# Designing an antibody against an Adhaeribacter HTH protein

The target is an HTH cro/C1-type domain-containing protein from Adhaeribacter.

Target sequence: MNKDFDRTQLLKTALNHSSITIDELANRLGLTPILLYHNLESEEEGDQTVKAVATGLGIPTSYFEGKYYYNERGQLVPSAPK

Starting antibody Fv, numbered sequentially along each chain: VH: QVQLQESGPGLVKPSETLSLTCTVSGGSIISLFVFWGWIRQPPGKGLEWIGSINFNETTNYNPSLKSRVTISVDTSKNQFSLKMNSMTAADTAVYYCARARMEFEDDEGNTAHFYFDYWGQGTLVTVSS VL: QSALTQPPSVSGAPGQRVAISCTGSSANTVGLGGFHWYQQLPRTAPKLLIYGNDKRPSGVPDRFSGSQSGTSASLVITGLQPEDEADYFCQSYYFIISVVVFGTGTKVTVL

Predicted complex (target, then binder):
């Protein structure tokens, strides 16, 4: 797992491009917003939480690995290979 | 192995409130991406989801029943409960408690699965004068 | 929300193949998730038979299989046996609104 990417910042970016709030996302996942952000950064629960968040937002799980970004038009597009 | 057992009265008078409790054994009610649900089945008919709750008190209800249903959890007793107001003869059914798992696909399908892997034996509730 | 539609009954002789359809409404396609199936033997609680469209829990024979296409799912029983005579329910989940829906149920009769 690549840990160079800030999962919390990536989530905030994705929420800004979505039609749902952190409260709506957390509720669908059975979490509170505070617990969701905590689990996202957790070594034990982070990977499972990333899958849940990606599903809840309708975006690829690999977005949280830096493999996608939002372009200037707000579209989610693949990042260039490294 | 997780086991669930419903308890409560089997007879309720019209207009009164049904109160049921489900006791969970063989596992903790505190579990990530697990929900605890109530489902009912009128005699000879199909299954109707009533609602679900998790350890964090995230609660969801069948929209057709929401106005008269309350589901609660007591993590210290490893129990969750159903309260349904204004009972009528149409509410006569077997009431089940069940454990639900919420799982997420990792294959870019963005599919959420929500399914009941353990069920209680059910308790018949009759609404009668 | 409307229940998932299943045929009321299907039948087959021992050893035969039967299939049960489960169809969601096209008007309610938003956020419909995977499909799961339950077997309910007479006077018993439902038991999970298939989850995640096509996965079998431990102890479920491989003659039971599931599949999904769009807002529809199918349960197939091959090598039909007398003990398969039961009611079968499909179930799915509208994730966006957090609502569980069950199918209308299918009685399988073994001739």
């Amino acid at each position: 797992m690549n840990k160079d990417f800030d999962r919390t910042q990536l989530l905030k970016t994705a929420l800004n491009h979505s039609s749902i709030t952190i409260d709506e996302l957390a509720n669908r996942l059975g979490l509170t917003p505070i617990l969701l952000y905590h689990n996202l950064e957790s070594e034990e629960e982070g990977d499972q939480t990333v899958k849940a968040v990606a599903t809840g937002l309708g975006i690829p799980t690999s977005y949280f690995e830096g493999k996608y970004y939002y372009n200037e038009r707000g579209q989610l597009v693949p990042s260039a290979p490294k | 192995q997780v086991q669930l057992q419903e308890s409560g009265p089997g007879l309720v008078k019209p207009s009164e409130t049904l109160s049921l409790t489900c006791t969970v054994s063989g596992g903790s009610i505190i579990s990530l991406f697990v929900f605890w649900g109530w489902i009912r089945q009128p005699p000879g008919k199909g299954l109707e989801w009533i609602g679900s709750i998790n350890f964090n008190e995230t609660t969801n209800y069948n929209p057709s029943l929401k106005s008269r249903v309350t589901i609660s959890v007591d993590t210290s007793k490893n129990q969750f409960s159903l309260k349904m107001n204004s009972m009528t003869a149409a509410d006569t059914a077997v009431y089940y408690c069940a454990r639900a798992r919420m799982e997420f696909e990792d294959d870019e399908g963005n599919t959420a699965h929500f399914y009941f892997d353990y069920w209680g034996q059910g308790t018949l509730v009759t609404v009668s004068s | 929300q409307s229940a998932l539609t299943q045929p009321p009954s299907v039948s087959g002789a021992p050893g035969q193949r039967v299939a049960i359809s489960c169809t969601g409404s096209s008007a309610n396609t938003v956020g419909l998730g995977g499909f799961h199936w339950y077997q309910q033997l007479p006077r018993t609680a439902p038991k999970l038979l298939i989850y995640g469209n096509d996965k079998r829990p431990s102890g479920v024979p491989d003659r039971f299989s599931g599949s999904q296409s769009g807002t529809s799912a199918s349960l197939v029983i091959t090598g039909l046996q007398p003990e398969d005579e039961a009611d079968y329910f499909c179930q799915s989940y509208y994730f966006i609104i957090s609502v569980v829906v069950f199918g209308t149920g299918t009685k399988v009769t073994v001739l």

Every structure and binding effect here comes from computation, not experiment.

## VH M102W and A112R

VH Met102 grazes the target's Arg28 and Leu29, and VH Ala112 grazes its Thr55. What would you expect M102W with A112R to do to binding?

Prediction: Probably weaken it greatly. No reliable pose emerges. Both side chains grow, so crowding is plausible, though either could be responsible.

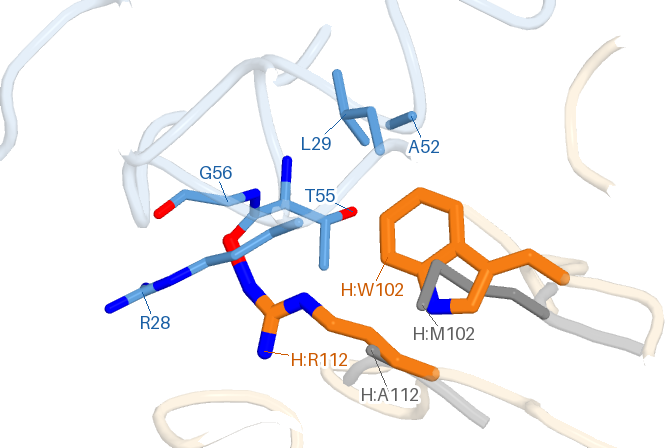
VH M102W and A112R near target Arg28, Leu29 and Thr55, with old side chains gray, new ones orange and target residues blue. Dashes in these pictures mark polar contacts in a single prediction; the text goes by what most predictions agree on, which may be fewer bonds.

## VH F33W and F35L, VL F95V

VH Phe33 packs against target Leu29, Gln48 and Ala52, VH Phe35 brushes Gly30, and VL Phe95 rests on Arg28, Leu29 and Gly56. Do these changes undermine the parent, the best design so far?

Prediction: Yes, they undermine it. Trp33 packs broadly and hydrogen-bonds to target Glu45, but Leu35 loses touch and Val95 hardly reaches Arg28. Losing those two rings may outweigh new contacts elsewhere.

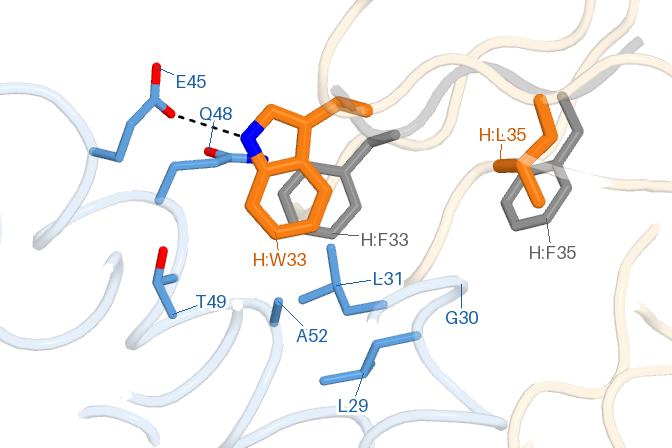
VH F33W and F35L with target Gly30, Glu45, Gln48 and Ala52.

## VH L32I, F104R and E108N

VH Leu32 lies against target Glu45, VH Phe104 covers Leu29, Lys51, Ala52 and Thr55, and VH Glu108 makes no lasting contact. Does this trio give the target a stronger partner?

Prediction: No, a much weaker one, with no dependable pose. Arginine puts positive charge on a largely nonpolar patch beside target Lys51, a plausible but untested cause.

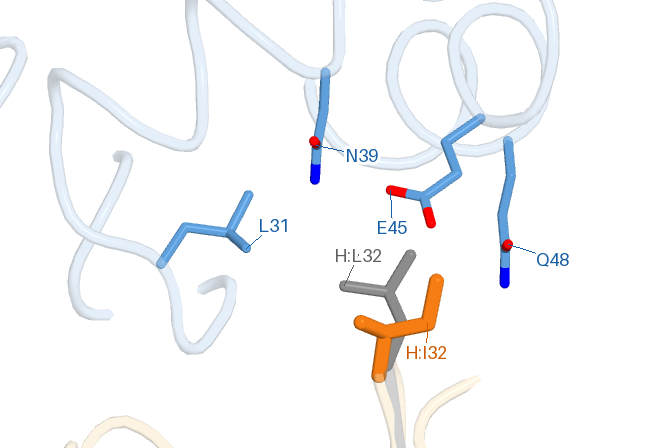
VH L32I overlaid on the parent's pose, near target Leu31 and Glu45.

## VH F104W, VL F95L

VH Phe104 and VL Phe95 both touch target Leu29, the first also reaching Ala52 and the second Arg28. How is binding affected by enlarging one and shrinking the other?

Prediction: Very negatively. The complex has no trustworthy pose. Both replacements are hydrophobic, so shape may matter more than greasiness.

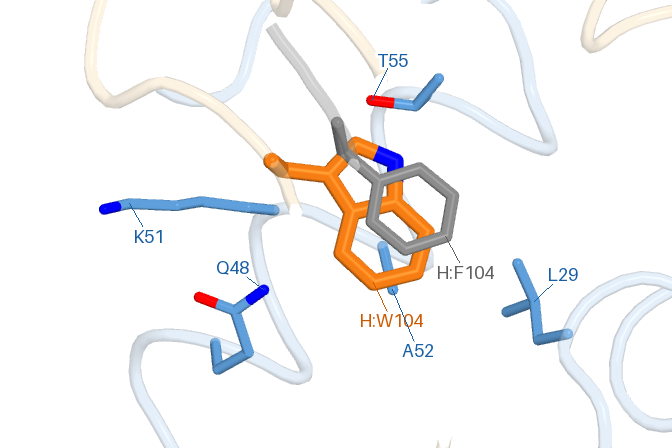
VH F104W with target Leu29, Lys51, Ala52 and Thr55.

## VH F104V

This candidate changes only VH Phe104, whose ring spans target Leu29, Lys51, Ala52 and Thr55. What should valine do to binding?

Prediction: Probably weaken it sharply. This change alone is enough to leave the pose uncertain. Valine is likely too short to cover the patch that phenylalanine fits.

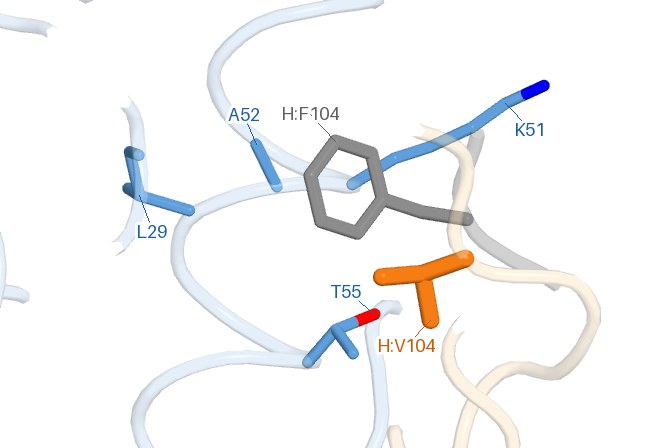
VH F104V overlaid on the parent's pose, with target Leu29, Lys51, Ala52 and Thr55.

## VH N54S and T58I

In CDR-H2, VH Asn54 hydrogen-bonds to the backbone of target Gly30, and VH Thr58 packs against that glycine. Does this pair undercut the parent?

Prediction: No, it builds on it, and this candidate becomes the parent. Ser54 keeps the hydrogen bond and adds packing on Gly30, while Ile58 extends to target Asn27 and Leu31. VH Met102 also settles onto Leu29. A compact polar residue beside a larger nonpolar one probably fits this loop more closely.

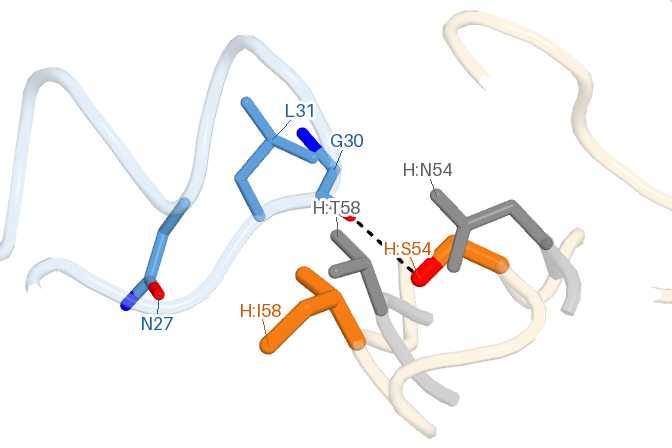
VH T58I and N54S with target Asn27, Gly30 and Leu31.

## VH A112V

VH Ala112 only skims target Thr55. Does valine give the target a stronger partner?

Prediction: Yes, a stronger one, and A112V is carried forward. The contacts do not explain why. Val112 still only skims Thr55, while VH Asn56 loses a hydrogen bond to target Gly30 and VH Asp106 loosens from Lys51.

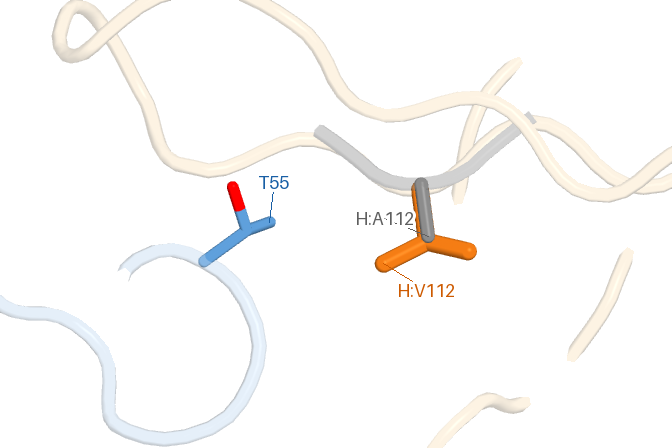
VH A112V beside target Thr55.

## VH F104M, D106W and D107W

VH Phe104 now sits on target Leu29, Ala52 and Thr55, VH Asp106 brushes Lys51, and VH Asp107 has no regular contact. How is binding affected by these three changes?

Prediction: Very negatively. Met104 and Trp106 both reach target Lys51, and Trp107 finds nothing. Met104 misses Leu29, and VH Leu32, Phe55 and Met102 each lose packing. Contact with the lysine seems a poor trade for contact with the target's leucines.

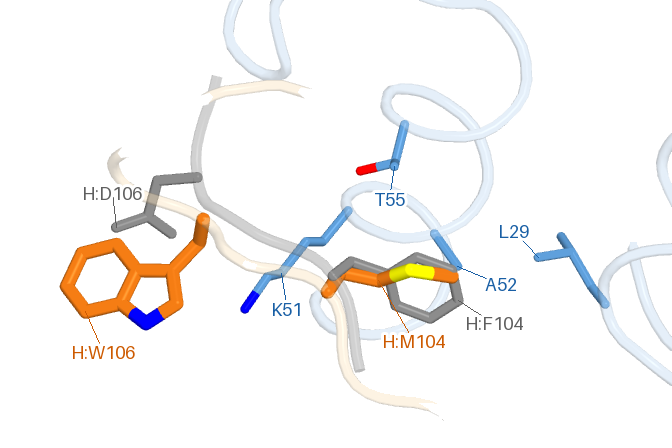
VH F104M and D106W with target Leu29, Lys51, Ala52 and Thr55.

## VH L32K and N56F, VL I96W

VH Leu32 touches target Leu31 and Glu45, and VH Asn56 also touches Leu31. VL Ile96 packs against Arg28 and hydrogen-bonds to it through its own backbone. What would you expect from replacing all three?

Prediction: Probably much weaker binding. The pose shifts, and none of the new residues holds a contact. These larger side chains may not fit the original arrangement.

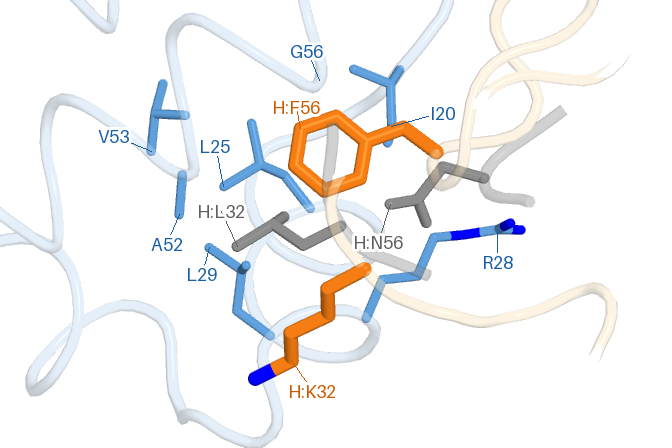
VH N56F and L32K, with the parent overlaid on the candidate's pose, near target Leu25, Arg28 and Leu29.

## VH M102Y, F104T and T111N

VH Met102 and Phe104 share target Leu29, while VH Thr111 grazes Thr55. Do these changes undermine the parent?

Prediction: Yes, severely, leaving no convincing pose. Threonine resembles the valine tried at VH 104, so losing the ring could be sufficient.

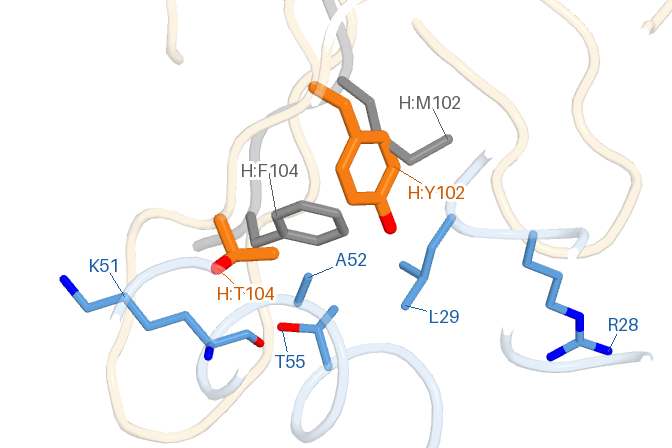
VH F104T and M102Y with target Arg28, Leu29, Ala52 and Thr55.

## VH N56G and F104W, VL F95H

VH Asn56 contacts target Leu31, while VH Phe104 and VL Phe95 flank Leu29. Does this combination make a stronger partner?

Prediction: No, a far weaker one, without a reliable pose. As with F104W and F95L, both phenylalanines around target Leu29 are replaced, which may matter more than the glycine.

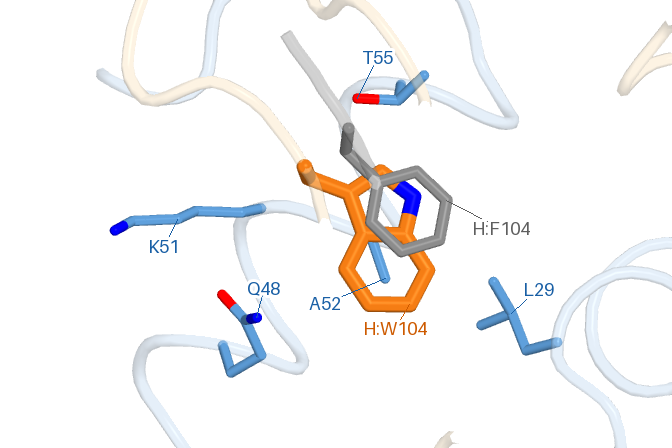
VH F104W with target Leu29, Gln48, Lys51 and Ala52.

## VH F33Y, S54K and F104Y

VH Phe33 and Phe104 meet at target Ala52, and VH Ser54 hydrogen-bonds to the Gly30 backbone. How is binding affected by two tyrosines and a lysine?

Prediction: Very negatively, and the pose becomes uncertain. The added hydroxyls may be awkward to bury, or lysine may be too long for the space beside target Gly30.

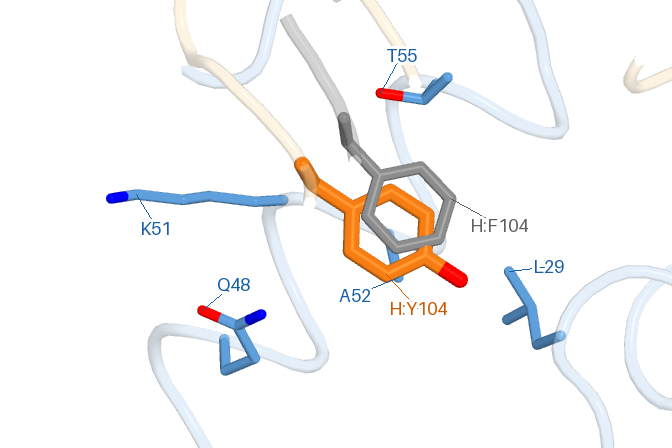
VH F104Y with target Leu29, Lys51, Ala52 and Thr55.

## VH L32N, F55M and N110A

VH Leu32 packs against target Leu31 and Glu45, VH Phe55 against Leu35, and VH Asn110 against Thr55 and Gly58. What should these changes do to binding?

Prediction: Probably weaken it. Asn32 hydrogen-bonds to target Glu45, but Met55 lets go and Ala110 scarcely reaches Thr55. An exposed hydrogen bond, competing with water, may not repay the lost packing.

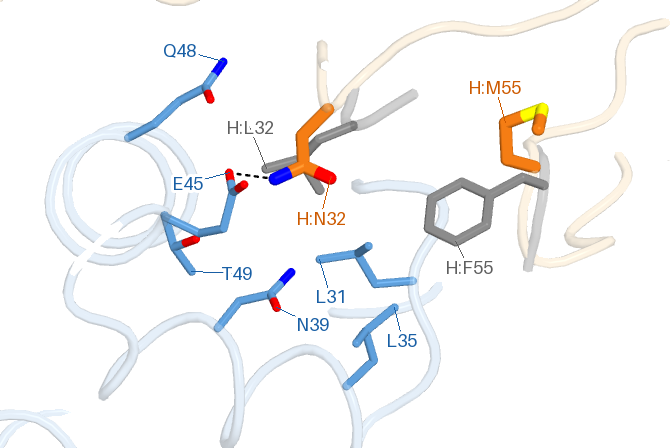
VH L32N and F55M with target Leu31, Leu35 and Glu45.

## VH F33M, VL S98T

VH Phe33 rests on target Gln48 and Ala52, and VL Ser98 brushes Arg28. Does this pair undercut the parent?

Prediction: Yes, badly. Thr98 packs against target Arg28, but Met33 only grazes Leu29 and Ala52, and VH Leu32, Met102 and Asn110 each lose packing. A flexible chain probably supports this surface less well than a ring, though F33M is not tested alone.

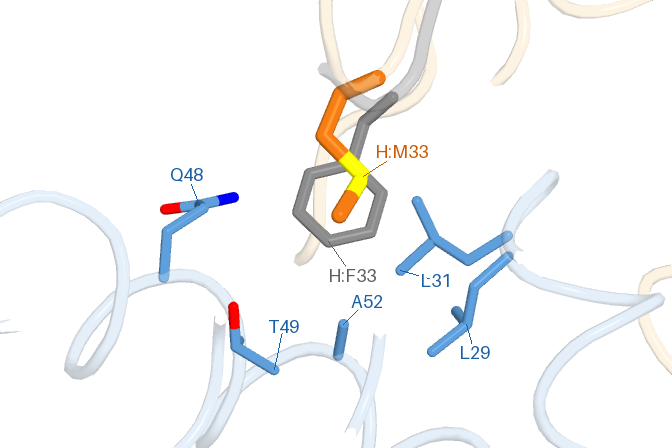
VH F33M with target Leu29, Gln48 and Ala52.

## VH F35Q and N110K, VL F95W

VH Phe35 lies on target Gly30, VH Asn110 on Thr55 and Gly58, and VL Phe95 on Arg28, Leu29 and Gly56. Does the target get a stronger partner?

Prediction: No, a weaker one. Lys110 gains a hydrogen bond to the target's Ile59 backbone, but Gln35 loosens from Gly30 and Trp95 misses Leu29. Again, lost aromatic packing may outweigh a polar gain.

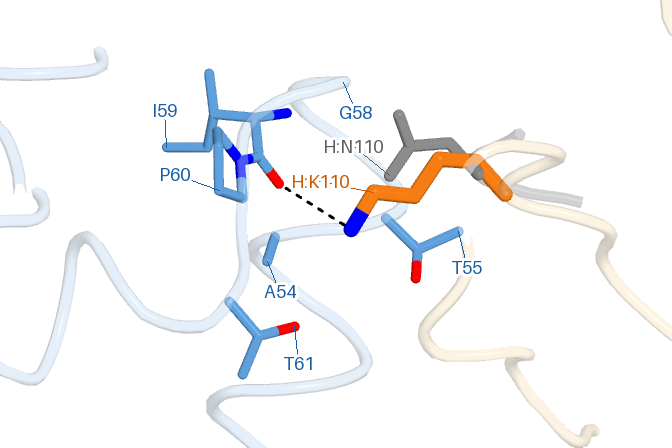
VH N110K with target Thr55, Gly58 and Ile59.

## VH F33W

VH Phe33, which contacts target Gln48 and Ala52, now becomes tryptophan with no other change. How is binding affected?

Prediction: It isn't, really, and the parent stays. Trp33 adds target Leu29, Leu31 and Thr49, but VH Leu32 loses Leu31 and VH Phe55 loses Leu35. The gains and losses appear to cancel.

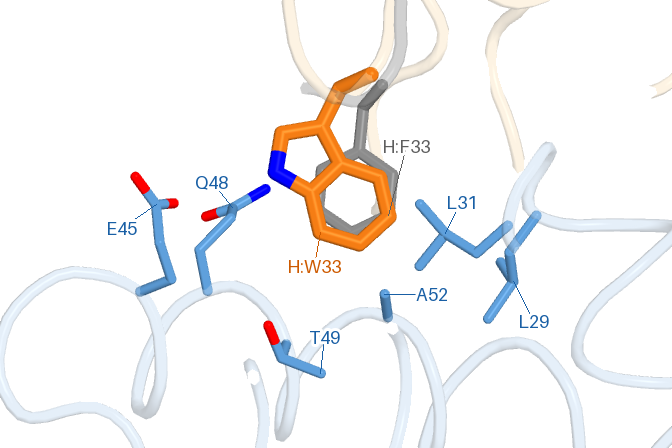
VH F33W with target Leu29, Leu31, Gln48, Thr49 and Ala52.

## VH T111L

VH Thr111 makes only glancing contact with target Thr55. What would you expect leucine to do?

Prediction: Probably nothing, so the change is not kept. Leu111 remains just as peripheral, which may explain the tolerance. VH Asp106 picks up target Lys51 and Thr61 without clear benefit.

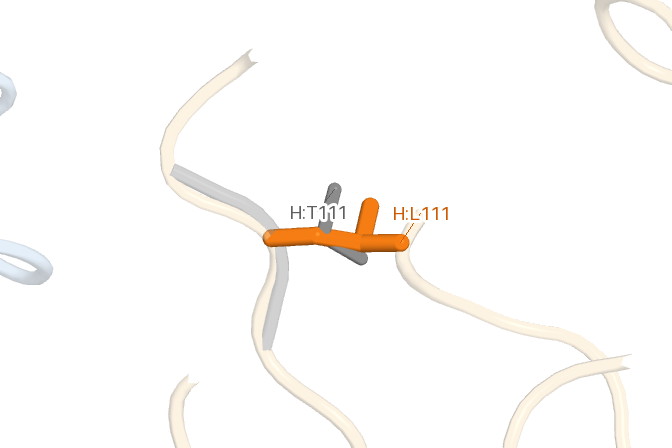
VH T111L, with no target residue close enough to be drawn.

## VH F35W and N56D, VL I96T

VH Phe35 touches target Gly30, VH Asn56 touches Leu31, and VL Ile96 holds Arg28 by packing and a backbone hydrogen bond. Do these changes undermine the parent?

Prediction: No, they build on it, and all three are kept. Asp56 packs against target Leu31, Thr32 and Leu35 and hydrogen-bonds to both the backbone and side chain of Thr32. Trp35 and Thr96 preserve the old contacts, and VH Phe55 gains Leu31. Aspartate accepts hydrogen bonds well and may drive the gain, but no candidate isolates it.

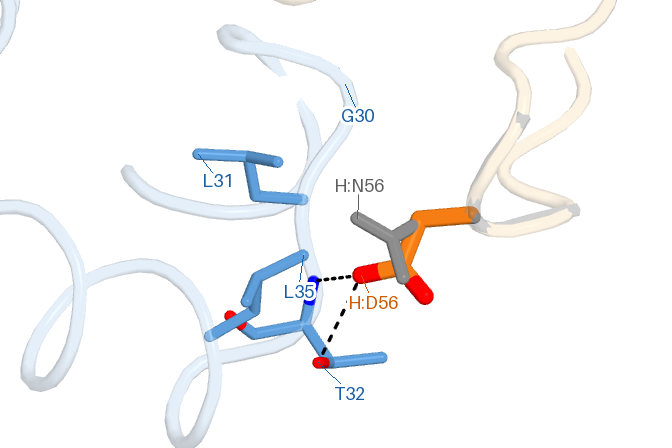
VH N56D with target Gly30, Leu31, Thr32 and Leu35.

## What this target wants from a binder

The best design carries VH F35W, N54S, N56D, T58I and A112V, plus VL I96T. It is predicted to bind far better than the starting antibody, with a confidently modelled interface.

Final sequence: VH: QVQLQESGPGLVKPSETLSLTCTVSGGSIISLFVWWGWIRQPPGKGLEWIGSISFDEITNYNPSLKSRVTISVDTSKNQFSLKMNSMTAADTAVYYCARARMEFEDDEGNTVHFYFDYWGQGTLVTVSS VL: QSALTQPPSVSGAPGQRVAISCTGSSANTVGLGGFHWYQQLPRTAPKLLIYGNDKRPSGVPDRFSGSQSGTSASLVITGLQPEDEADYFCQSYYFTISVVVFGTGTKVTVL

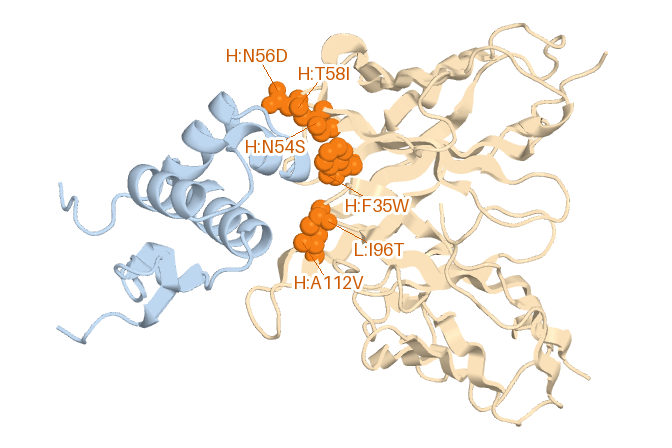
The final complex, with the target pale blue, the binder pale orange and changed side chains as orange spheres.

The predictions favor nonpolar cover around target Leu29 and Ala52, supplied by VH Phe104, Phe33 and Met102 and VL Phe95. Every candidate that replaces VH Phe104 fares far worse, although only valine is tested alone. VH 33 accepts phenylalanine or tryptophan. All replacements of VL Phe95 occur in losing combinations.

Along the target's Gly30 to Thr32 loop, they favor small polar residues, VH Ser54 and Asp56, surrounded by packing from VH Leu32, Trp35, Phe55 and Ile58. At the edges, VH Asp106 and Asn110 hydrogen-bond to target Thr61 and Ile59. VL 96 holds Arg28 partly through its backbone, with either isoleucine or threonine. Valine is preferred to alanine at VH 112, for reasons the contacts leave open.

The predictions argue against disturbing the rings around target Leu29, adding several bulky residues at once, or trading established packing for an extra hydrogen bond.